# Reading a nanobody interface through its side chains

The target is a helix-turn-helix type 11 domain-containing protein from unclassified Candidatus Nanohaloarchaea.

Target sequence: MNQILNPTIEKIMDVLLDHPNVGYSKKELAEAAGISRSALYNSWETLEENKIVREKKKYGGTTLYRLNPDSDLVNHLGKIIDSEITAEKKEIEA

Starting nanobody, numbered sequentially along the chain: QVQLAESGGGLVQAGGSLRLSCAASGRRSRLDAMGWFRQAPGKERDFVAGIVTFFGNEYYADSVKGRFTITRDNYKNTLYLQMDSLKPEDTAVYYCKGLSLSLRSLRLSEVWGQGTLVTVSS

Computed backbone of the complex, before any changes:
Amino acid sequence: MNQILNPTIEKIMDVLLDHPNVGYSKKELAEAAGISRSALYNSWETLEENKIVREKKKYGGTTLYRLNPDSDLVNHLGKIIDSEITAEKKEIEA
Amino acid sequence: QVQLAESGGGLVQAGGSLRLSCAASGRRSRLDAMGWFRQAPGKERDFVAGIVTFFGNEYYADSVKGRFTITRDNYKNTLYLQMDSLKPEDTAVYYCKGLSLSLRSLRLSEVWGQGTLVTVSS
Repeated sequence: MNQILNPTIEKIMDVLLDHPNVGYSKKELAEAAGISRSALYNSWETLEENKIVREKKKYGGTTLYRLNPDSDLVNHLGKIIDSEITAEKKEIEA
Repeated sequence: QVQLAESGGGLVQAGGSLRLSCAASGRRSRLDAMGWFRQAPGKERDFVAGIVTFFGNEYYADSVKGRFTITRDNYKNTLYLQMDSLKPEDTAVYYCKGLSLSLRSLRLSEVWGQGTLVTVSS
């Protein structure tokens, strides 16, 4: 995580994780993350290499991207959260 | 900093239904999971139901399975609890909880609402 995470990647991931089913153009993702388009484009290879994003849909030459639910990285984050909720549930049922 | 506000509590007869809402507000906070807890007078706060944002996994206490349904509207950032077939034993203050995962530290932090009272009369 720390090797790929910088302030720009963190802002992009915050948007994607908060709205996991939403598709964004690159312009829309930059706007939602509060970063420049240049900063987004400079980060795009890292997002793809770590399989954080995937194509959701195409509209008239525009590609929309979403959080990739099959990413090993995203699945790891989800397991941390699942473990906490499972522990909370087991405290009352044990 | 995220703030949670519950609503929808009230008095209902046994066998009835209520829908609780929890609105999340505040800046720069991502909620990776949300859930409902309840506390009856003189008892510990107990887990009721939980939902994970990006997988949508739902968890229920055995005592409410089949009667309660948790849902989240990601666009409105609002959590709901549909409570059907209510029993007097469901009487409690119901609290909304949010969990945030730090991407840097991988630590979870939590936030709680102030609660909404549900009373189920026989």

All structures and outcomes here are computed predictions, untested by experiment.

## Trial 1: T53V, F55W, L108F

Together, T53V and F55W in CDR2 and L108F in CDR3 rank lower than the parent sequence, the best design so far. The larger rings reach further: W55 trades target N75 for L77 and I81, while F108 adds target I80 and I81 to E84. However, V53 has no steady contact, binder F54 loses target L17 and L77, and binder F47 loses target I85. New packing may come at the expense of old, and the starting sequence remains the parent.

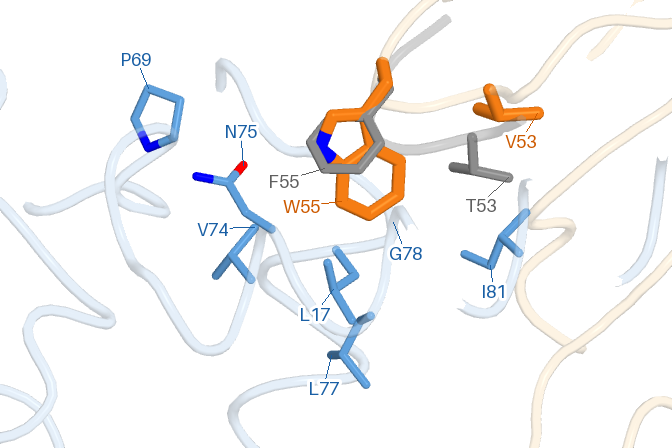
F55W and T53V near target V74, L77, G78 and I81, with old side chains gray, new ones orange and target residues blue. Here and below, any dashes link polar atoms that lie close in one sampled model; the text goes by what most predictions agree on, which may be fewer bonds.

## Trial 2: D32G, F54L, R104N

The replacements D32G, F54L and R104N greatly underperform in silico and are dropped. In the parent, D32 of CDR1 touches target I81, F54 covers a hydrophobic patch including target L17, V74 and L77, and R104 of CDR3 pairs with target E10. The variant cannot be placed reliably on the target, and any of these changes could be responsible.

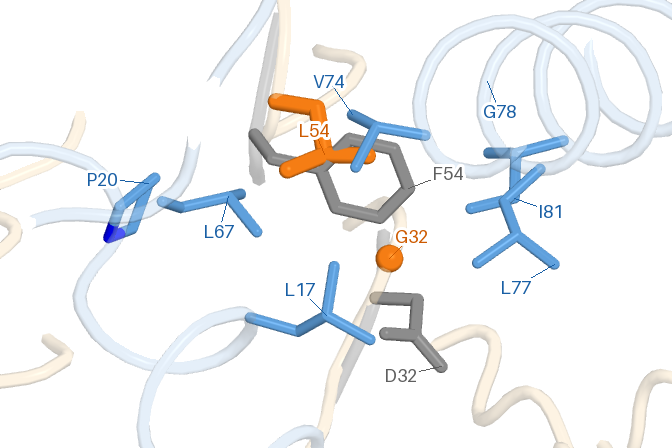
F54L and D32G beside target L17, P20, V74, L77 and I81.

## Trial 3: V52L

V52L, in CDR2, is predicted to diminish binding and is not kept. Valine touches target I81, and leucine also reaches D82 and I85. Nearby binder F54 gains target P69 but loses L17, L77 and G78, suggesting that the longer side chain displaces the loop.

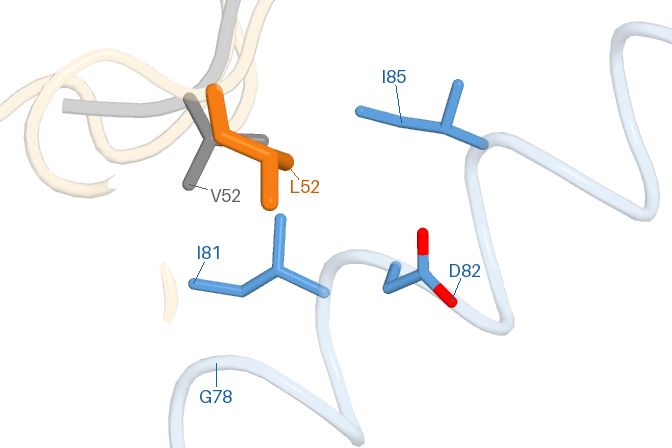
V52L with target G78, I81, D82 and I85.

## Trial 4: F54I, L99Y

F54I with L99Y outperforms the parent sequence in silico and takes its place. In CDR3, L99 only grazes target E84, I85 and E88, whereas tyrosine lies against them and hydrogen bonds to E88. A ring tipped with a hydroxyl suits such a mix of nonpolar and acidic groups. I54 keeps only target L17 from the phenylalanine's broad patch, and binder L108 gains target I81. The pair does not separate the two contributions.

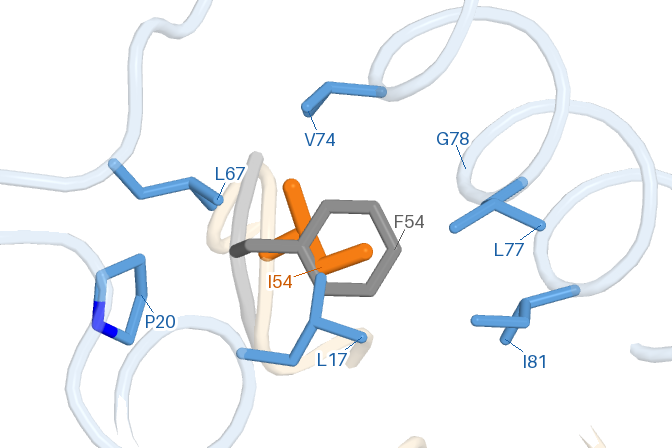
F54I near target L17, P20, V74, L77 and I81.

## Trial 5: R28N, R30Y

R28N and R30Y, both in CDR1, rank far lower and are discarded. The parent's R28 forms a salt bridge with target D18, while R30 forms one with D14 and rests against L17 and D18. No dependable complex emerges for the variant, plausibly because neutral side chains cannot complement this acidic patch.

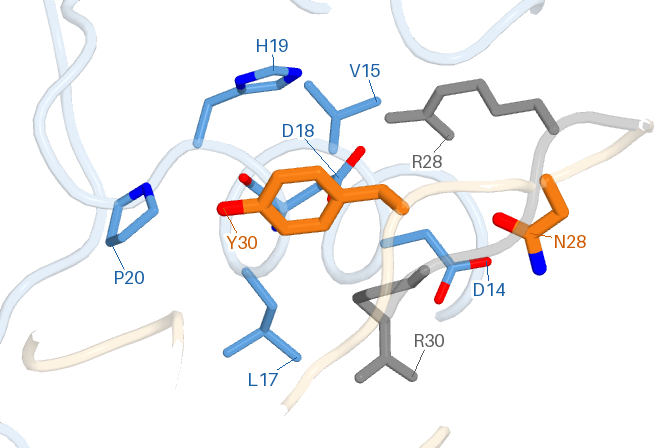
R30Y and R28N, overlaid on the parent's pose, near target D14, L17 and D18.

## Trial 6: R30Y, D32E, L103W

Combining R30Y, D32E and L103W is predicted to diminish binding sharply, so the parent stays. Y30 gives up target D14, L17 and D18 and touches P20 instead, while E32 still meets target I81. In CDR3, W103 retains leucine's contacts with target L5, M13, L17 and L77, adding E10 and a hydrogen bond to D14. Binder I54 loses target L17. The missing salt bridge and the bulky indole are both possible causes.

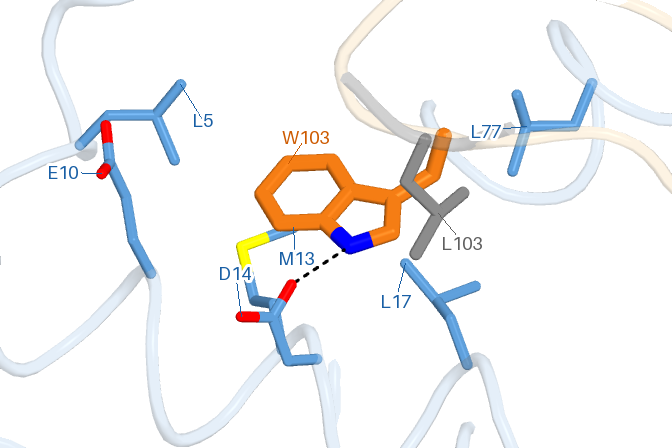
L103W, with the parent overlaid on the new pose, among target L5, M13, D14, L17 and L77.

## Trial 7: G50S, Y99W, L106I

A variant carrying G50S, Y99W and L106I ranks lower and is set aside. S50 in CDR2 newly touches target I85, and I106 in CDR3 meets target M1 and I80 as leucine does. W99 keeps the hydrogen bond to target E88 but loses E84. In the binder framework, F37 shifts from target E88 to I92 and F47 loses target I85, so the cost may be spread across this region.

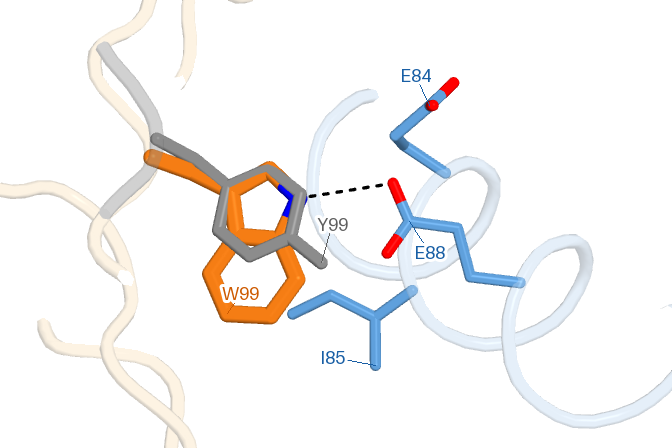
Y99W beside target E84, I85 and E88.

## Trial 8: L101F

L101F alone underperforms in silico by a wide margin and is rejected. This CDR3 leucine sits against target L77 and I81, and phenylalanine adds I80. Despite some gains elsewhere, its loop neighbors suffer: binder L103 loses target L17, L106 loses target I80, and L108 loses target I81. The rigid ring probably crowds a closely fitted hydrophobic cluster.

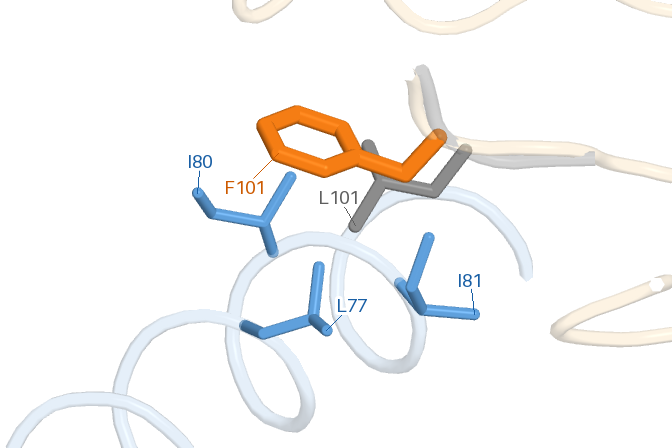
L101F against target L77, I80 and I81.

## Trial 9: L103H

L103H ranks far lower, leaving the parent unchanged. Leucine nestles among target L5, M13, L17 and L77, but with histidine the binding mode becomes uncertain. A polar ring is likely a poor match for this nonpolar site, and as a single replacement it points to L103 as an anchor.

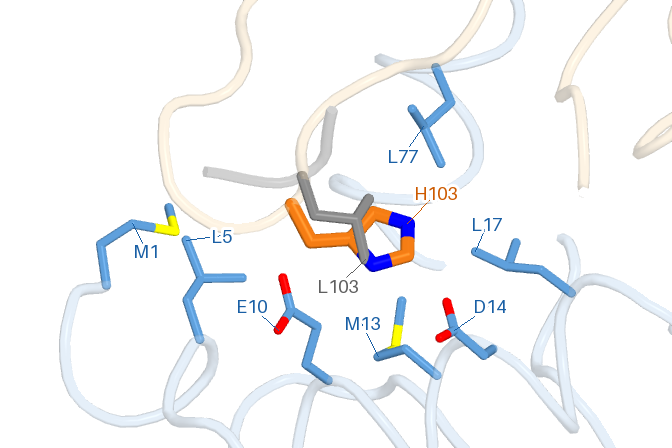
L103H among target L5, M13, L17 and L77.

## Trial 10: R28Y, D32Y, I54W

R28Y, D32Y and I54W together are predicted to diminish binding severely and are not retained. Large aromatics replace the side chains that pair with target D18, touch I81 and touch L17, respectively. No trustworthy arrangement is found, so lost charge cannot be distinguished from excess bulk.

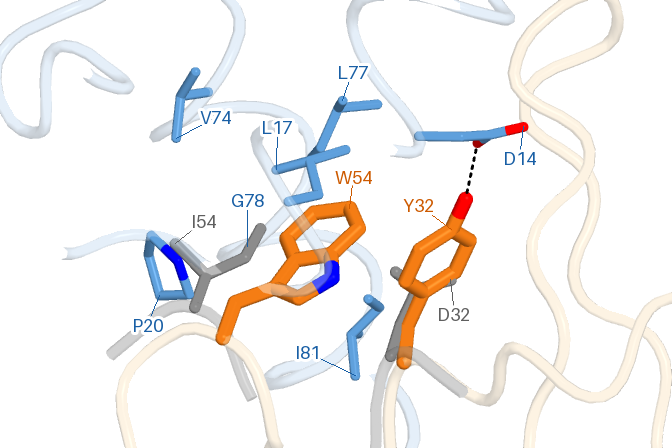
I54W and D32Y near target D14, L17, P20 and I81.

## Trial 11: F55E

F55E ranks about level with the parent sequence, which is retained. Phenylalanine rests on target G78, while glutamate only brushes target N75. Since so drastic a chemical change matters little, position 55 appears to contribute little in this parent.

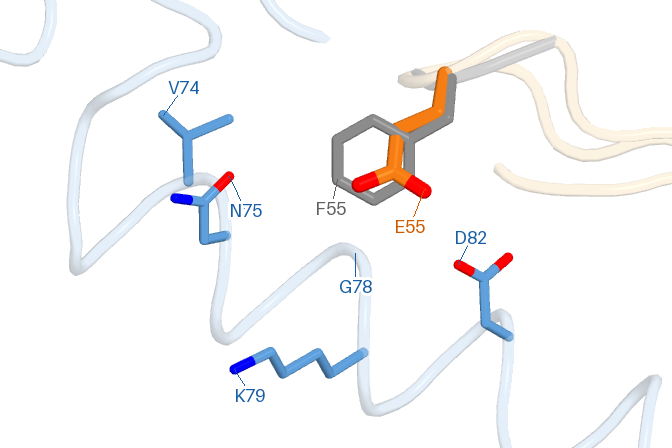
F55E near target V74, N75, G78 and K79.

## Trial 12: F55L, R104E, L108E

F55L, R104E and L108E underperform heavily in silico and are abandoned, with no reliable placement on the target. In the parent, F55 touches target G78, R104 lies loosely by target N2, L5 and E10, and L108 meets target I81 and E84. Given the tolerance at position 55, repulsion between the new glutamates and target E10 and E84 is the likelier explanation.

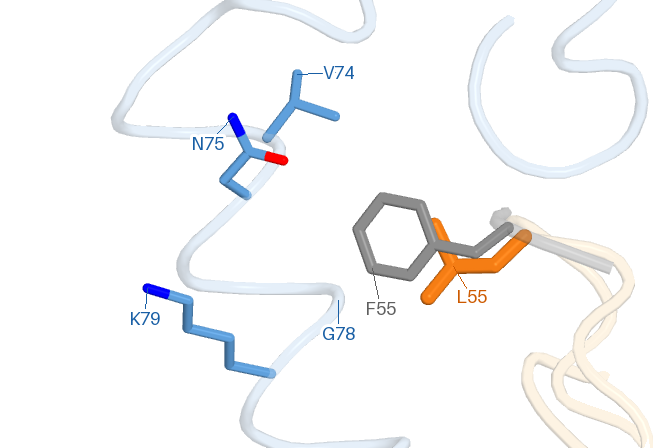
F55L, overlaid on the parent's pose, near target V74, N75 and G78.

## Trial 13: S109T

S109T leaves predicted binding essentially unchanged and is not adopted. Neither side chain at this CDR3 position contacts the target consistently, so the extra methyl group has little to act on.

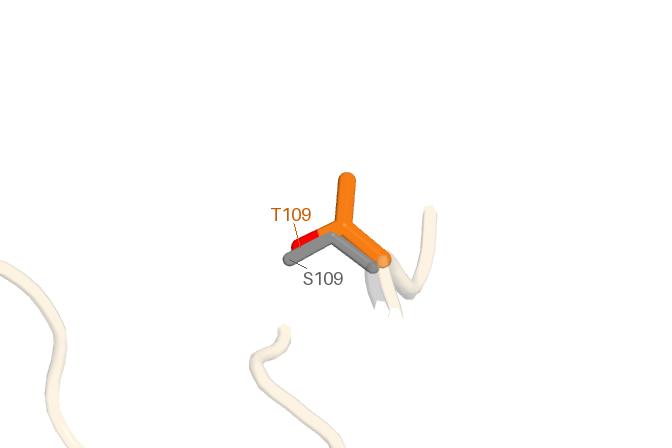
S109T, with no target residue close enough to draw.

## Trial 14: Y99S

Y99S ranks lower, and tyrosine stays. Serine loses both the packing on target E84, I85 and E88 and the hydrogen bond to E88. It has a hydroxyl but apparently lacks the reach, which supports a contribution from Y99 in trial 4.

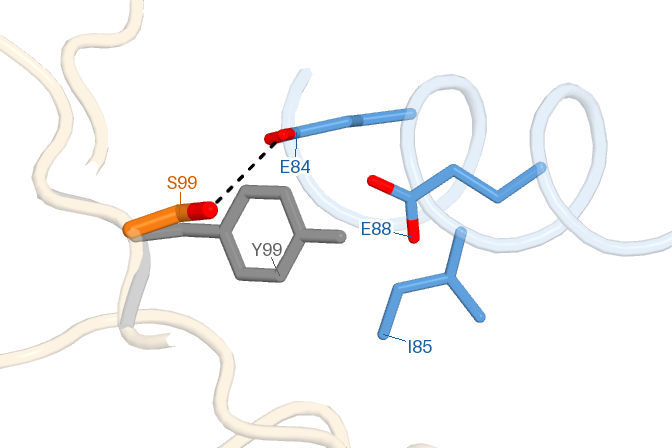
Y99S beside target E84, I85 and E88.

## Trial 15: T53V

T53V on its own is predicted to boost binding and joins the parent sequence. Both side chains touch target P20, but valine swaps a hydroxyl for a methyl, which may better suit the nonpolar proline ring. Binder V52 gains target D82 and I85, and I54 gains target L77, suggesting a better seated CDR2. The same replacement appears in trial 1, with other partners and another parent, so a losing combination need not condemn each member.

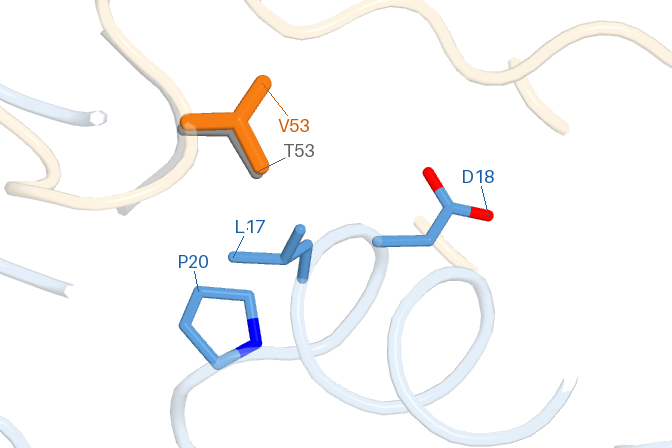
T53V near target L17, D18 and P20.

## Trial 16: L101M, L106V

The pair L101M and L106V underperforms in silico and is left behind. M101 still touches target L77 and I81, and V106 still touches target I80. Binder L103 loses target L77, hinting at a looser cluster, but the contacts otherwise explain little.

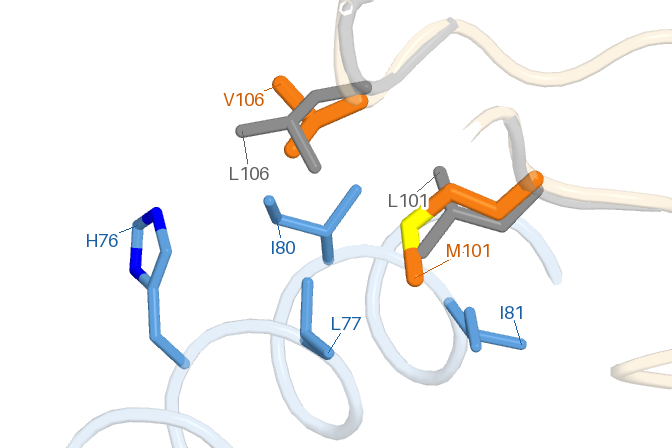
L101M and L106V against target L77, I80 and I81.

## Trial 17: M34L, S100R, L108F

M34L, S100R and L108F together rank higher and give the new parent sequence. Neither M34 in CDR1 nor S100 in CDR3 has a steady contact beforehand. Now L34 skims target I85, and R100 forms a salt bridge with target D14. F108 extends from target E84 onto I80 and I81, although binder F55 loses target K79 and D82. Charge pairing and wider packing may both help, but neither is tested alone, and L108F also features in the lower-ranked trial 1.

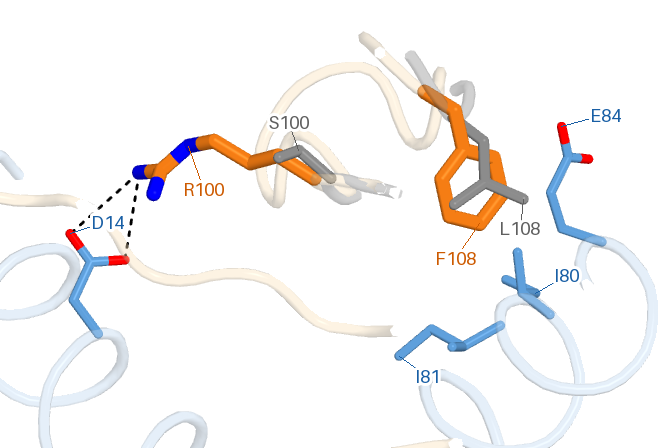
L108F and S100R with target D14, I80, I81 and E84.

## Trial 18: V52R, L103R, E110M

V52R, L103R and E110M are predicted to diminish binding greatly and are not carried forward. R52 forms a salt bridge with target D82 but loses I85. R103 forms one with target D14 but loses L5 and M13. In CDR3, M110 touches target E84 and removes a negative charge near E84 and E88. Meanwhile, binder R28 loses its bridge to target D14, and V53 loses target P20. The new charge pairs seem unable to repay the disrupted contacts.

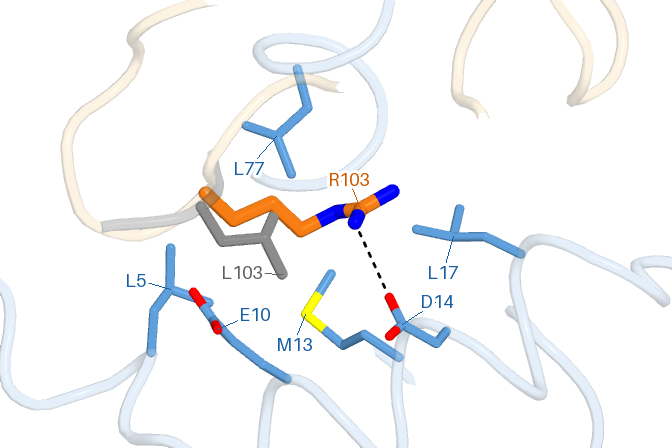
L103R among target L5, M13, D14, L17 and L77.

## What the predictions favor for this target

The best design comes from trial 17 and carries M34L, T53V, F54I, L99Y, S100R and L108F. It ranks far higher than the start, with a confidently modelled interface.

Final nanobody: QVQLAESGGGLVQAGGSLRLSCAASGRRSRLDALGWFRQAPGKERDFVAGIVVIFGNEYYADSVKGRFTITRDNYKNTLYLQMDSLKPEDTAVYYCKGYRLSLRSLRFSEVWGQGTLVTVSS

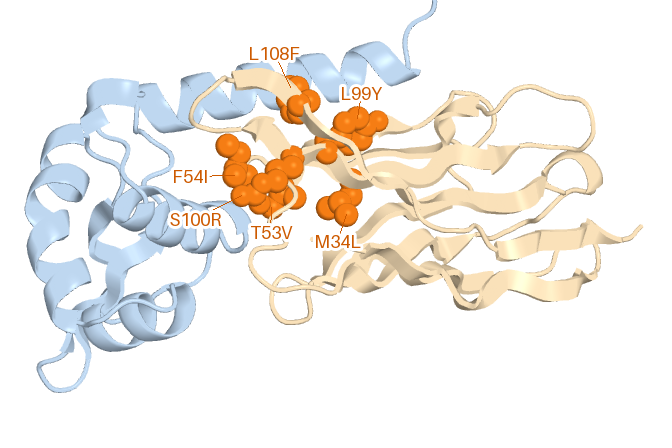
The final complex, with the target pale blue, the binder pale orange and the changed side chains as orange spheres.

The predictions favor closely fitted hydrophobic side chains at the center. Binder L103 belongs among target L5, M13, L17 and L77, with L101 against target I80 and I81, where F108 also fits. In CDR2, compact valines at 52 and 53 suit target I81 and P20, respectively, and I54 covers target L17.

Around this core, the target's acidic residues favor positive charges and hydrogen bond donors. Binder R28, R30 and R100 pair with target D14, R104 with target E10, and K97 with target E88, while binder N57 and Y59 hydrogen bond to target D82. Most of these are not tested individually. Position 99 favors tyrosine, which both covers target E84 to E88 and hydrogen bonds to E88. Binder positions 55 and 109 tolerate the single replacements tried.

The predictions argue against polar side chains at binder 103, a phenylalanine at 101 and longer side chains at 52. Less directly, they also discourage removing the CDR1 arginines or placing glutamates at 104 and 108. Above all, they disfavor gaining contacts at one position by dislodging its neighbors.